# Shaping a Minibinder Against a DUF559 Domain

The starting design is a helical minibinder of 85 residues, and its target is a DUF559 domain-containing protein from Actinomycetota.

Target sequence: MSNFLRRHGISGGVRNYNLVIDGTFIACLDVAWPDHRVGIEVDSRRWHMGHAFWERDAARYARLTSHDWRILPVTYGQLKHRGEEFAEHVLRLLSPGLM

Starting design: MSVAEKALALVEKYAKKGLPTEEEYEEFKREMKEIMPKSKEEFEELFKAIDEKAKEYPNDEAIMSWLLILYGIVNKGKENGEYLN

Predicted starting complex, target first:
Amino acid sequence: MSNFLRRHGISGGVRNYNLVIDGTFIACLDVAWPDHRVGIEVDSRRWHMGHAFWERDAARYARLTSHDWRILPVTYGQLKHRGEEFAEHVLRLLSPGLM
Amino acid sequence: MSVAEKALALVEKYAKKGLPTEEEYEEFKREMKEIMPKSKEEFEELFKAIDEKAKEYPNDEAIMSWLLILYGIVNKGKENGEYLN
């Protein structure tokens, strides 16, 4: 992840950022920009998720959104095969005029 | 005890304390390093056990939160090739 971001001119990320909301641990983000409330989560968890986990995961993302966090999920395949597209999404969220 | 049994016992241990704090997450992650599956069969067994446990306690917020943490740690280890021996 760090080499990918560097190759695309994306700096300032904190690796392995523990996101805590209201005293509760919510997620360990692979990279985060806390001042922008932007994070990257390399997410392969959805492969075998049951119904109960889908509801819990949806509630988790709703909580993050309501606290103005934007979490970009990405797979290793996307980084390998569509990395430029993903980097453009990250850069858009980090654009200085949009914060 | 199997990897699945050890991991679920760890979930129960932490869930008794309530919802995850950051400090508890880091402790749990360190303990899981010694428990992590070491084969494809052990990974599959653990994922199945996590799903079965979730079905047993679908409305227990603490159990479900810790199961989601366990799922994320194990899945990350699988993707990083930590099950390869």

Binder P20 forms a backbone hydrogen bond with target strand residue F25, while E22, Y25 and E26 of binder helix 2 gather around target N18. Binder helices 3 and 4 surround target F53, and helix 4 continues toward target D30, S44 and Y76.

All structures and outcomes here are model predictions, so experiments might show something different. Each variant is built on and compared with the working design, the best so far.

## 1. Y25->V/E61->Y

Y25->V/E61->Y is predicted to destabilize the complex severely. Binder Y25 in helix 2 ordinarily rests against target N18, F25 and C28, and binder E61 in helix 4 against target R56. The variant has no reliable pose, though lost aromatic surface and lost negative charge are both plausible causes.

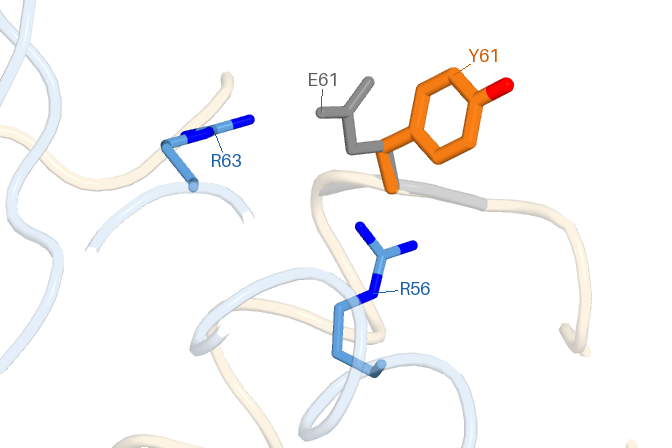
E61->Y overlaid on the earlier design's pose near target R56 and R63, with the old side chain gray, the new one orange and target residues blue. Here and below, any dashes link polar atoms that lie close in one sampled model; the text follows the consensus of the predictions, so the two can differ.

## 2. T21->Y/L68->W

T21->Y/L68->W is also predicted to be strongly destabilizing. Binder loop residue T21 only grazes the target, whereas L68 in helix 4 lies against target F53 and R56. Tryptophan may crowd that site, but no dependable pose emerges to confirm it.

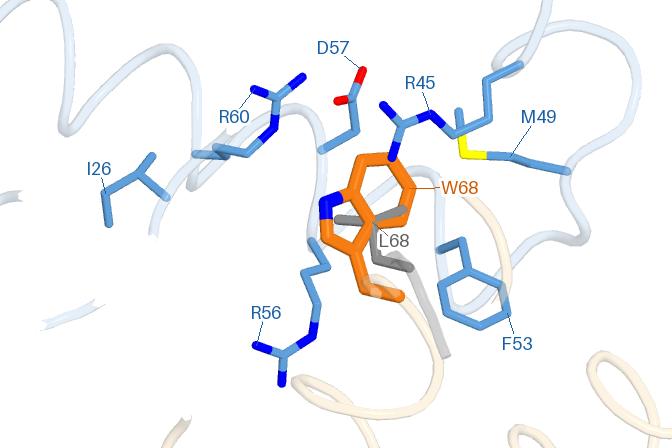
L68->W among target M49, F53, R56, D57 and R60.

## 3. P20->L/E26->Q

With P20->L/E26->Q, predicted stability falls sharply. The binder's placement becomes uncertain. Proline may hold the binder loop in shape for its bond to target F25, and glutamine may replace binder E26 poorly as a partner for target N18.

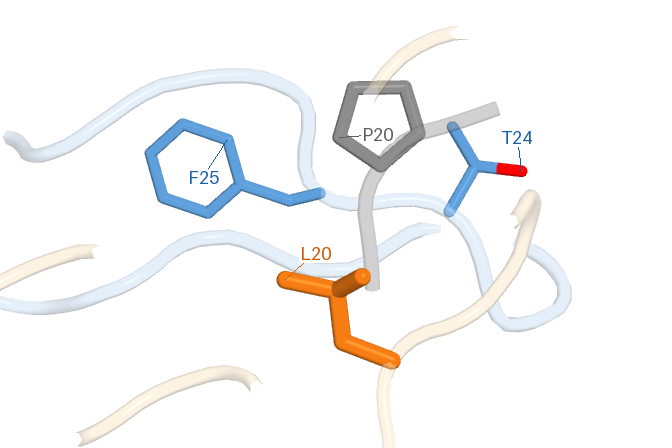
P20->L overlaid on the earlier design's pose beside target T24 and F25.

## 4. D51->E/L67->A

D51->E/L67->A leaves predicted stability essentially unchanged and is not kept. Binder position 51 in helix 3 still only brushes the target near G50. Binder A67 in helix 4 touches target F53 as leucine did, suggesting that bulk there is dispensable.

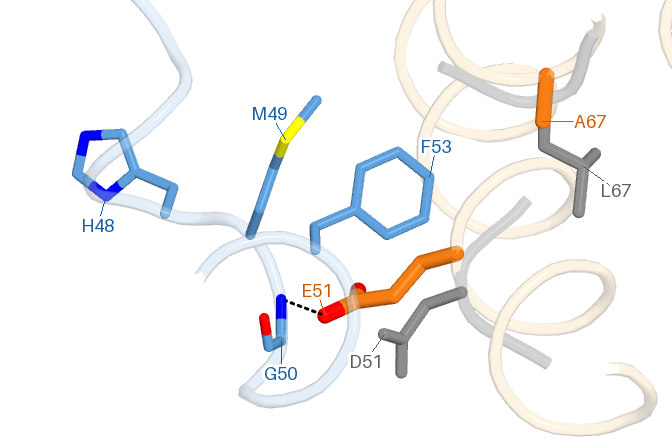
D51->E/L67->A beside target H48, M49, G50 and F53.

## 5. K55->E/S65->D

K55->E/S65->D is predicted to stabilize the complex. Neither original residue has a persistent target contact. Now binder E55 in helix 3 hydrogen-bonds to the backbone of target H51 and A52, and binder D65 in helix 4 forms a salt bridge with target R56.

Backbone NH groups at the start of a helix suit a carboxylate, which may explain the fit of E55. Binder D51 also gains a bond to the target G50 backbone. Either substitution could drive the gain, and both enter the working design.

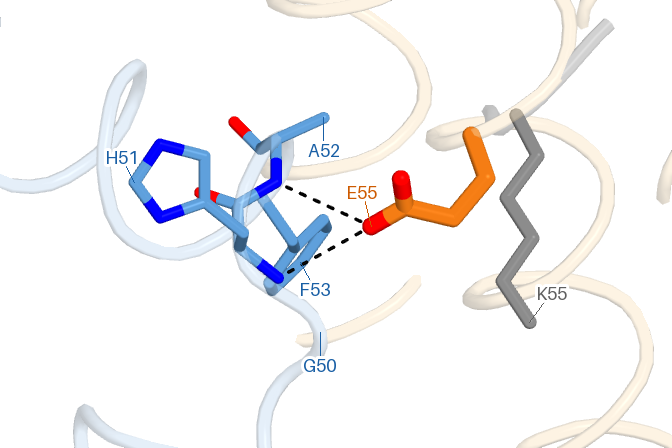
K55->E beside target G50, H51, A52 and F53.

## 6. E22->Q/I69->D

A large predicted destabilization follows E22->Q/I69->D. In the working design, binder E22 hydrogen-bonds to target N18, and binder I69 in helix 4 leans on target F25. The variant cannot be placed reliably; burying aspartate against an aromatic ring is one possible cost.

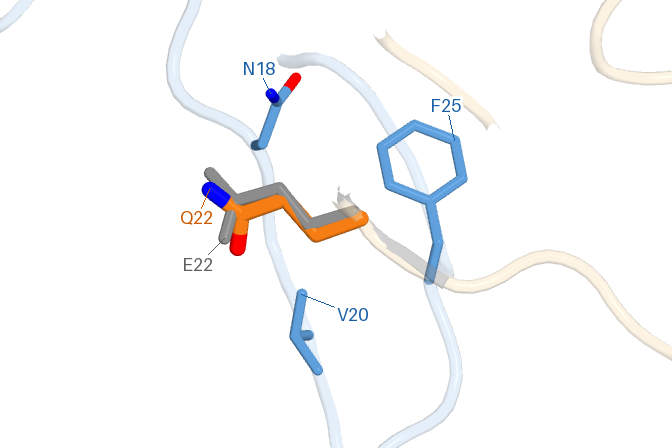
E22->Q near target N18, V20 and F25.

## 7. K48->F/D65->E

K48->F/D65->E is predicted to destabilize the complex greatly. Binder position 48 in helix 3 has no lasting target contact before or after, and binder E65 keeps the salt bridge to target R56. Binder Y71 leaves target R46, but the contacts hardly explain so large a loss.

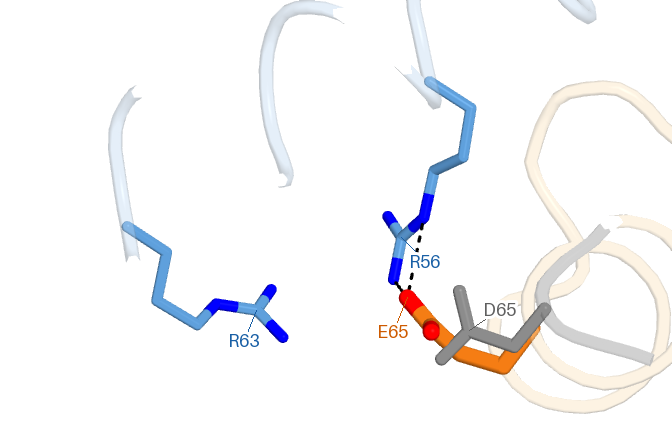
D65->E near target R56 and R63.

## 8. M64->W/Y71->T

For M64->W/Y71->T, both in helix 4, the prediction is strong destabilization. Binder W64 retains methionine's contacts with target A52, F53 and R56, but T71 scarcely reaches target R46 and F53, which tyrosine covered. The binder shifts and its E55 loses the backbone bonds, perhaps through added bulk at one site, a gap at the other, or both.

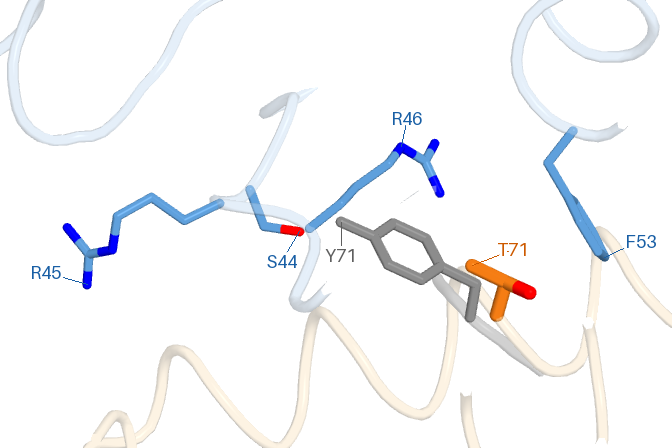
Y71->T near target S44, R45, R46 and F53.

## 9. D51->W/I69->V

D51->W/I69->V is predicted to leave the complex much less stable. Binder W51 trades the bond to target G50 for contact with target M49, while the smaller V69 still touches target F25. Binder E55 loses its bond to target H51, possibly because tryptophan crowds the neighboring loop.

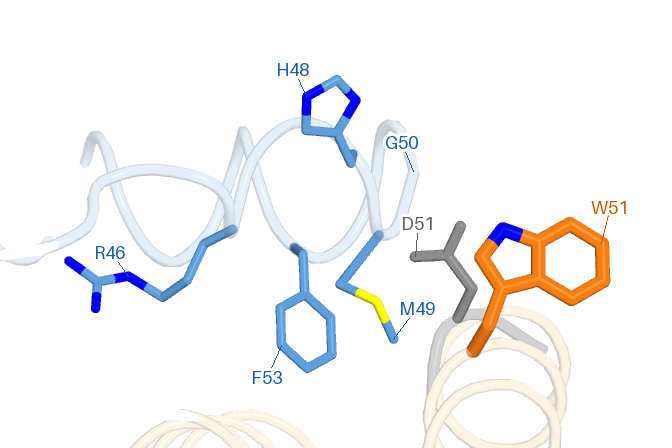
D51->W beside target R46, H48, M49, G50 and F53.

## 10. M64->I/L67->N

Predicted stability drops steeply with M64->I/L67->N. Binder I64 loses methionine's contact with target A52, and N67 presses a polar amide against target F53, a likely desolvation cost. The backbone bonds from binder D51 to target G50 and binder E55 to target A52 also disappear.

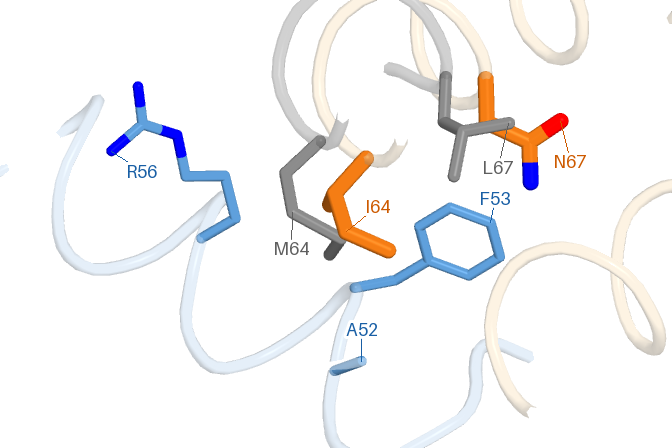
M64->I/L67->N near target A52, F53 and R56.

## 11. E22->K/K48->Q

E22->K/K48->Q is predicted to be highly destabilizing. Binder K22 still touches target N18 but loses glutamate's hydrogen bond to it and the contact with target V20. Binder Q48 merely skims target W47, making position 22 the likelier cause.

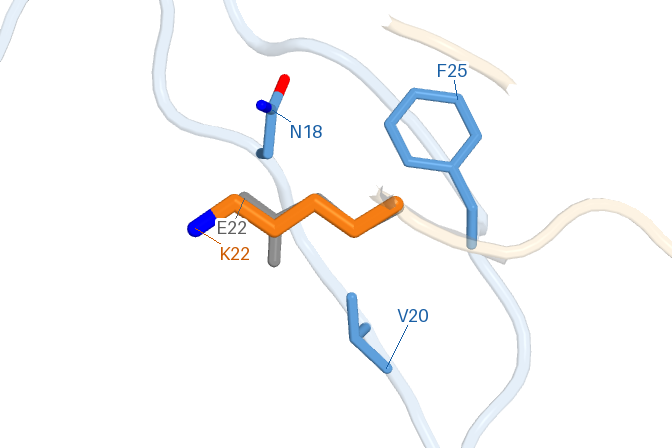
E22->K near target N18, V20 and F25.

## 12. L19->V/E79->L

L19->V/E79->L has little predicted effect on stability and is set aside. Binder loop residue V19 sits closer against target T24. In helix 4, binder L79 removes a like-charge approach to target D43 and exchanges contact with target Y76 for D43 and R46. Gains and losses may cancel.

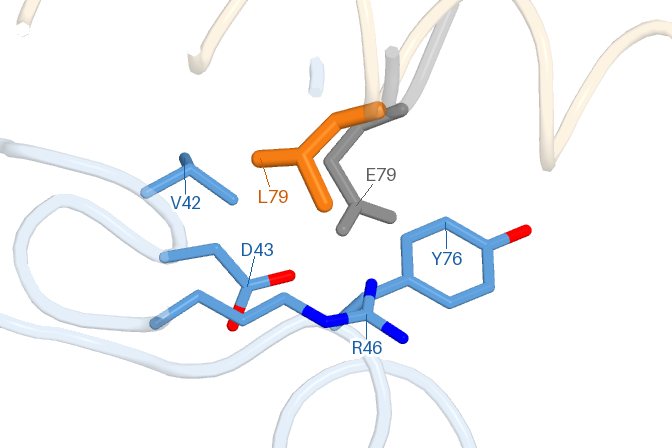
E79->L among target V42, D43, R46 and Y76.

## 13. Y25->H/E79->D

Y25->H/E79->D is predicted to destabilize the complex. Binder H25 hydrogen-bonds to target N18 and still meets target F25 and C28, while binder D79 gains a bond to target S44. These bonds may not make up for a smaller, more polar ring at position 25.

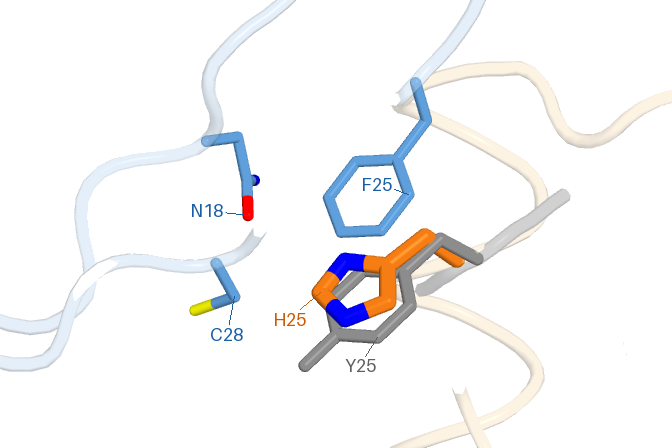
Y25->H against target N18, F25 and C28.

## 14. D51->A/N75->D

The prediction for D51->A/N75->D is a more stable complex. Binder A51 gives up the bond to target G50 and nestles against target M49. In helix 4, binder D75 replaces asparagine's bond to the target D43 backbone with bonds to the backbone and side chain of target S44, despite the nearby negative charge of D43.

Binder F47 also settles onto target R45 and M49, suggesting a closer fit along this loop. Both substitutions are carried forward.

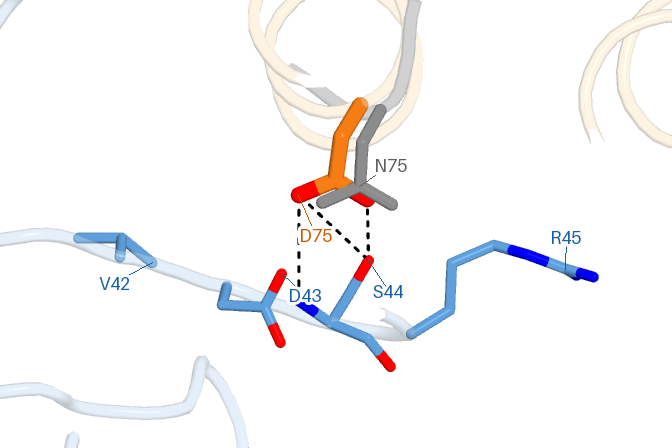
N75->D beside target V42, D43, S44 and R45.

## 15. T21->L/Y71->N

T21->L/Y71->N is predicted to destabilize the complex heavily. Binder position 21 remains peripheral. Binder Y71 hydrogen-bonds to target D43 and the backbone of R45 and R46, whereas N71 keeps only contact with target M49 and F53. As with threonine, a short side chain probably cannot span this site.

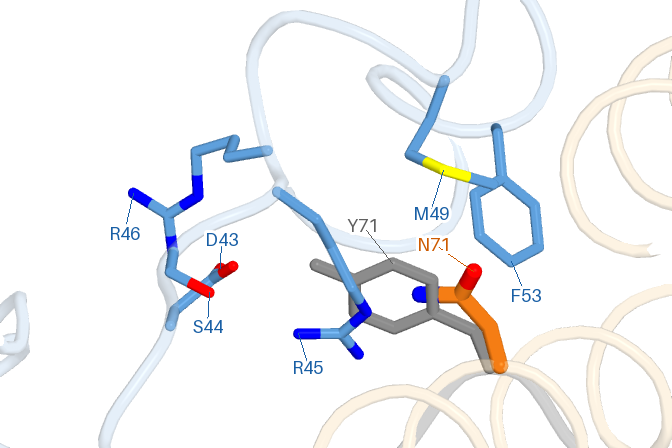
Y71->N among target D43, R45, R46, M49 and F53.

## 16. Y25->F/E55->P

Major destabilization is predicted for Y25->F/E55->P. Phenylalanine preserves the binder's contacts with target N18, F25 and C28. Binder P55, however, loses the backbone bonds to target H51 and A52 and may distort helix 3, making it the more probable cause.

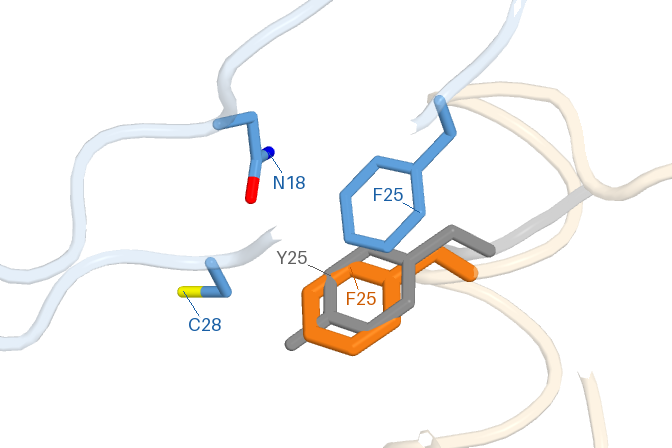
Y25->F against target N18, F25 and C28.

## 17. G72->R/K78->R

G72->R/K78->R, both in helix 4, is predicted to stabilize the complex. Where glycine had no steady contact, binder R72 forms salt bridges with target E41, D43 and D57 and hydrogen-bonds to the target V42 backbone. This acidic cluster appears to outweigh repulsion from nearby target R60.

Binder R78 merely swaps a like-charge neighbor, target R45, for R46. R72 therefore looks like the main contributor, although it is not tested alone. Both are kept.

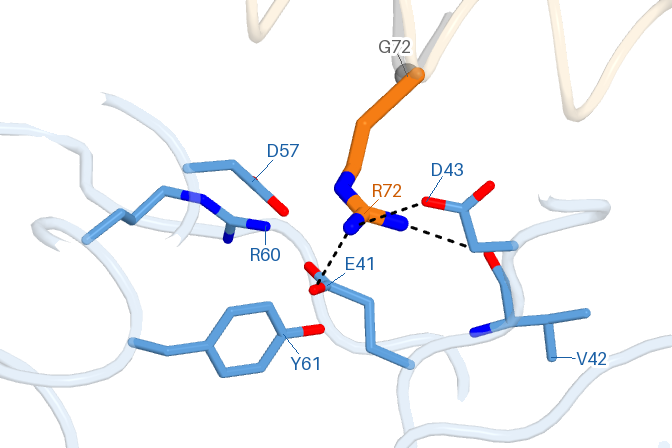
G72->R among target E41, V42, D43, D57 and R60.

## What the target wants from a binder

The best design carries D51->A/K55->E/S65->D/G72->R/N75->D/K78->R. It has a confidently modelled interface and is predicted to form a far more stable complex than the starting design.

Final design: MSVAEKALALVEKYAKKGLPTEEEYEEFKREMKEIMPKSKEEFEELFKAIAEKAEEYPNDEAIMDWLLILYRIVDKGRENGEYLN

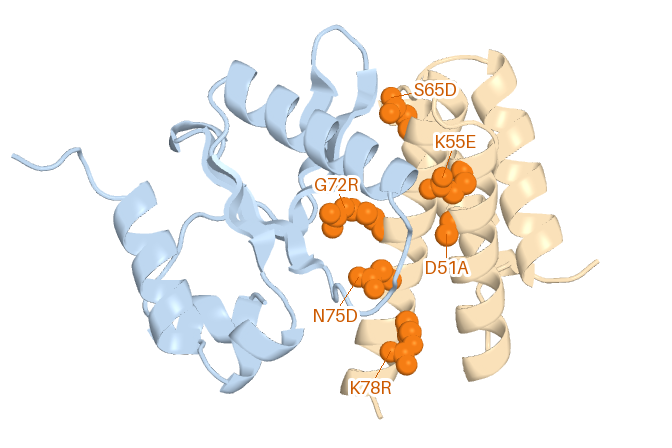
The final complex, with the target pale blue, the binder pale orange and the side chains that differ from the start as orange spheres.

Because substitutions come in pairs, preferences at single positions are inferences. Along the target's N18 and F25 strands, the predictions favor keeping binder P20, the acidic E22 and E26, aromatic Y25 and hydrophobic I69. Around target M49, A52 and F53, they favor nonpolar side chains of modest size, namely binder A51, M64 and L68, with the long Y71 reaching toward target D43.

The favored polar residues each meet a specific partner: binder E55 at the target H51 and A52 backbone, D65 at target R56, D75 at target S44, and R72 in the acidic cluster of target E41, D43 and D57.

The predictions discourage tryptophan at binder positions 51, 64 and 68, short side chains at 71, proline at 55, lysine or glutamine at 22, and polar groups at 67 or 69, where they would face the target's aromatic rings.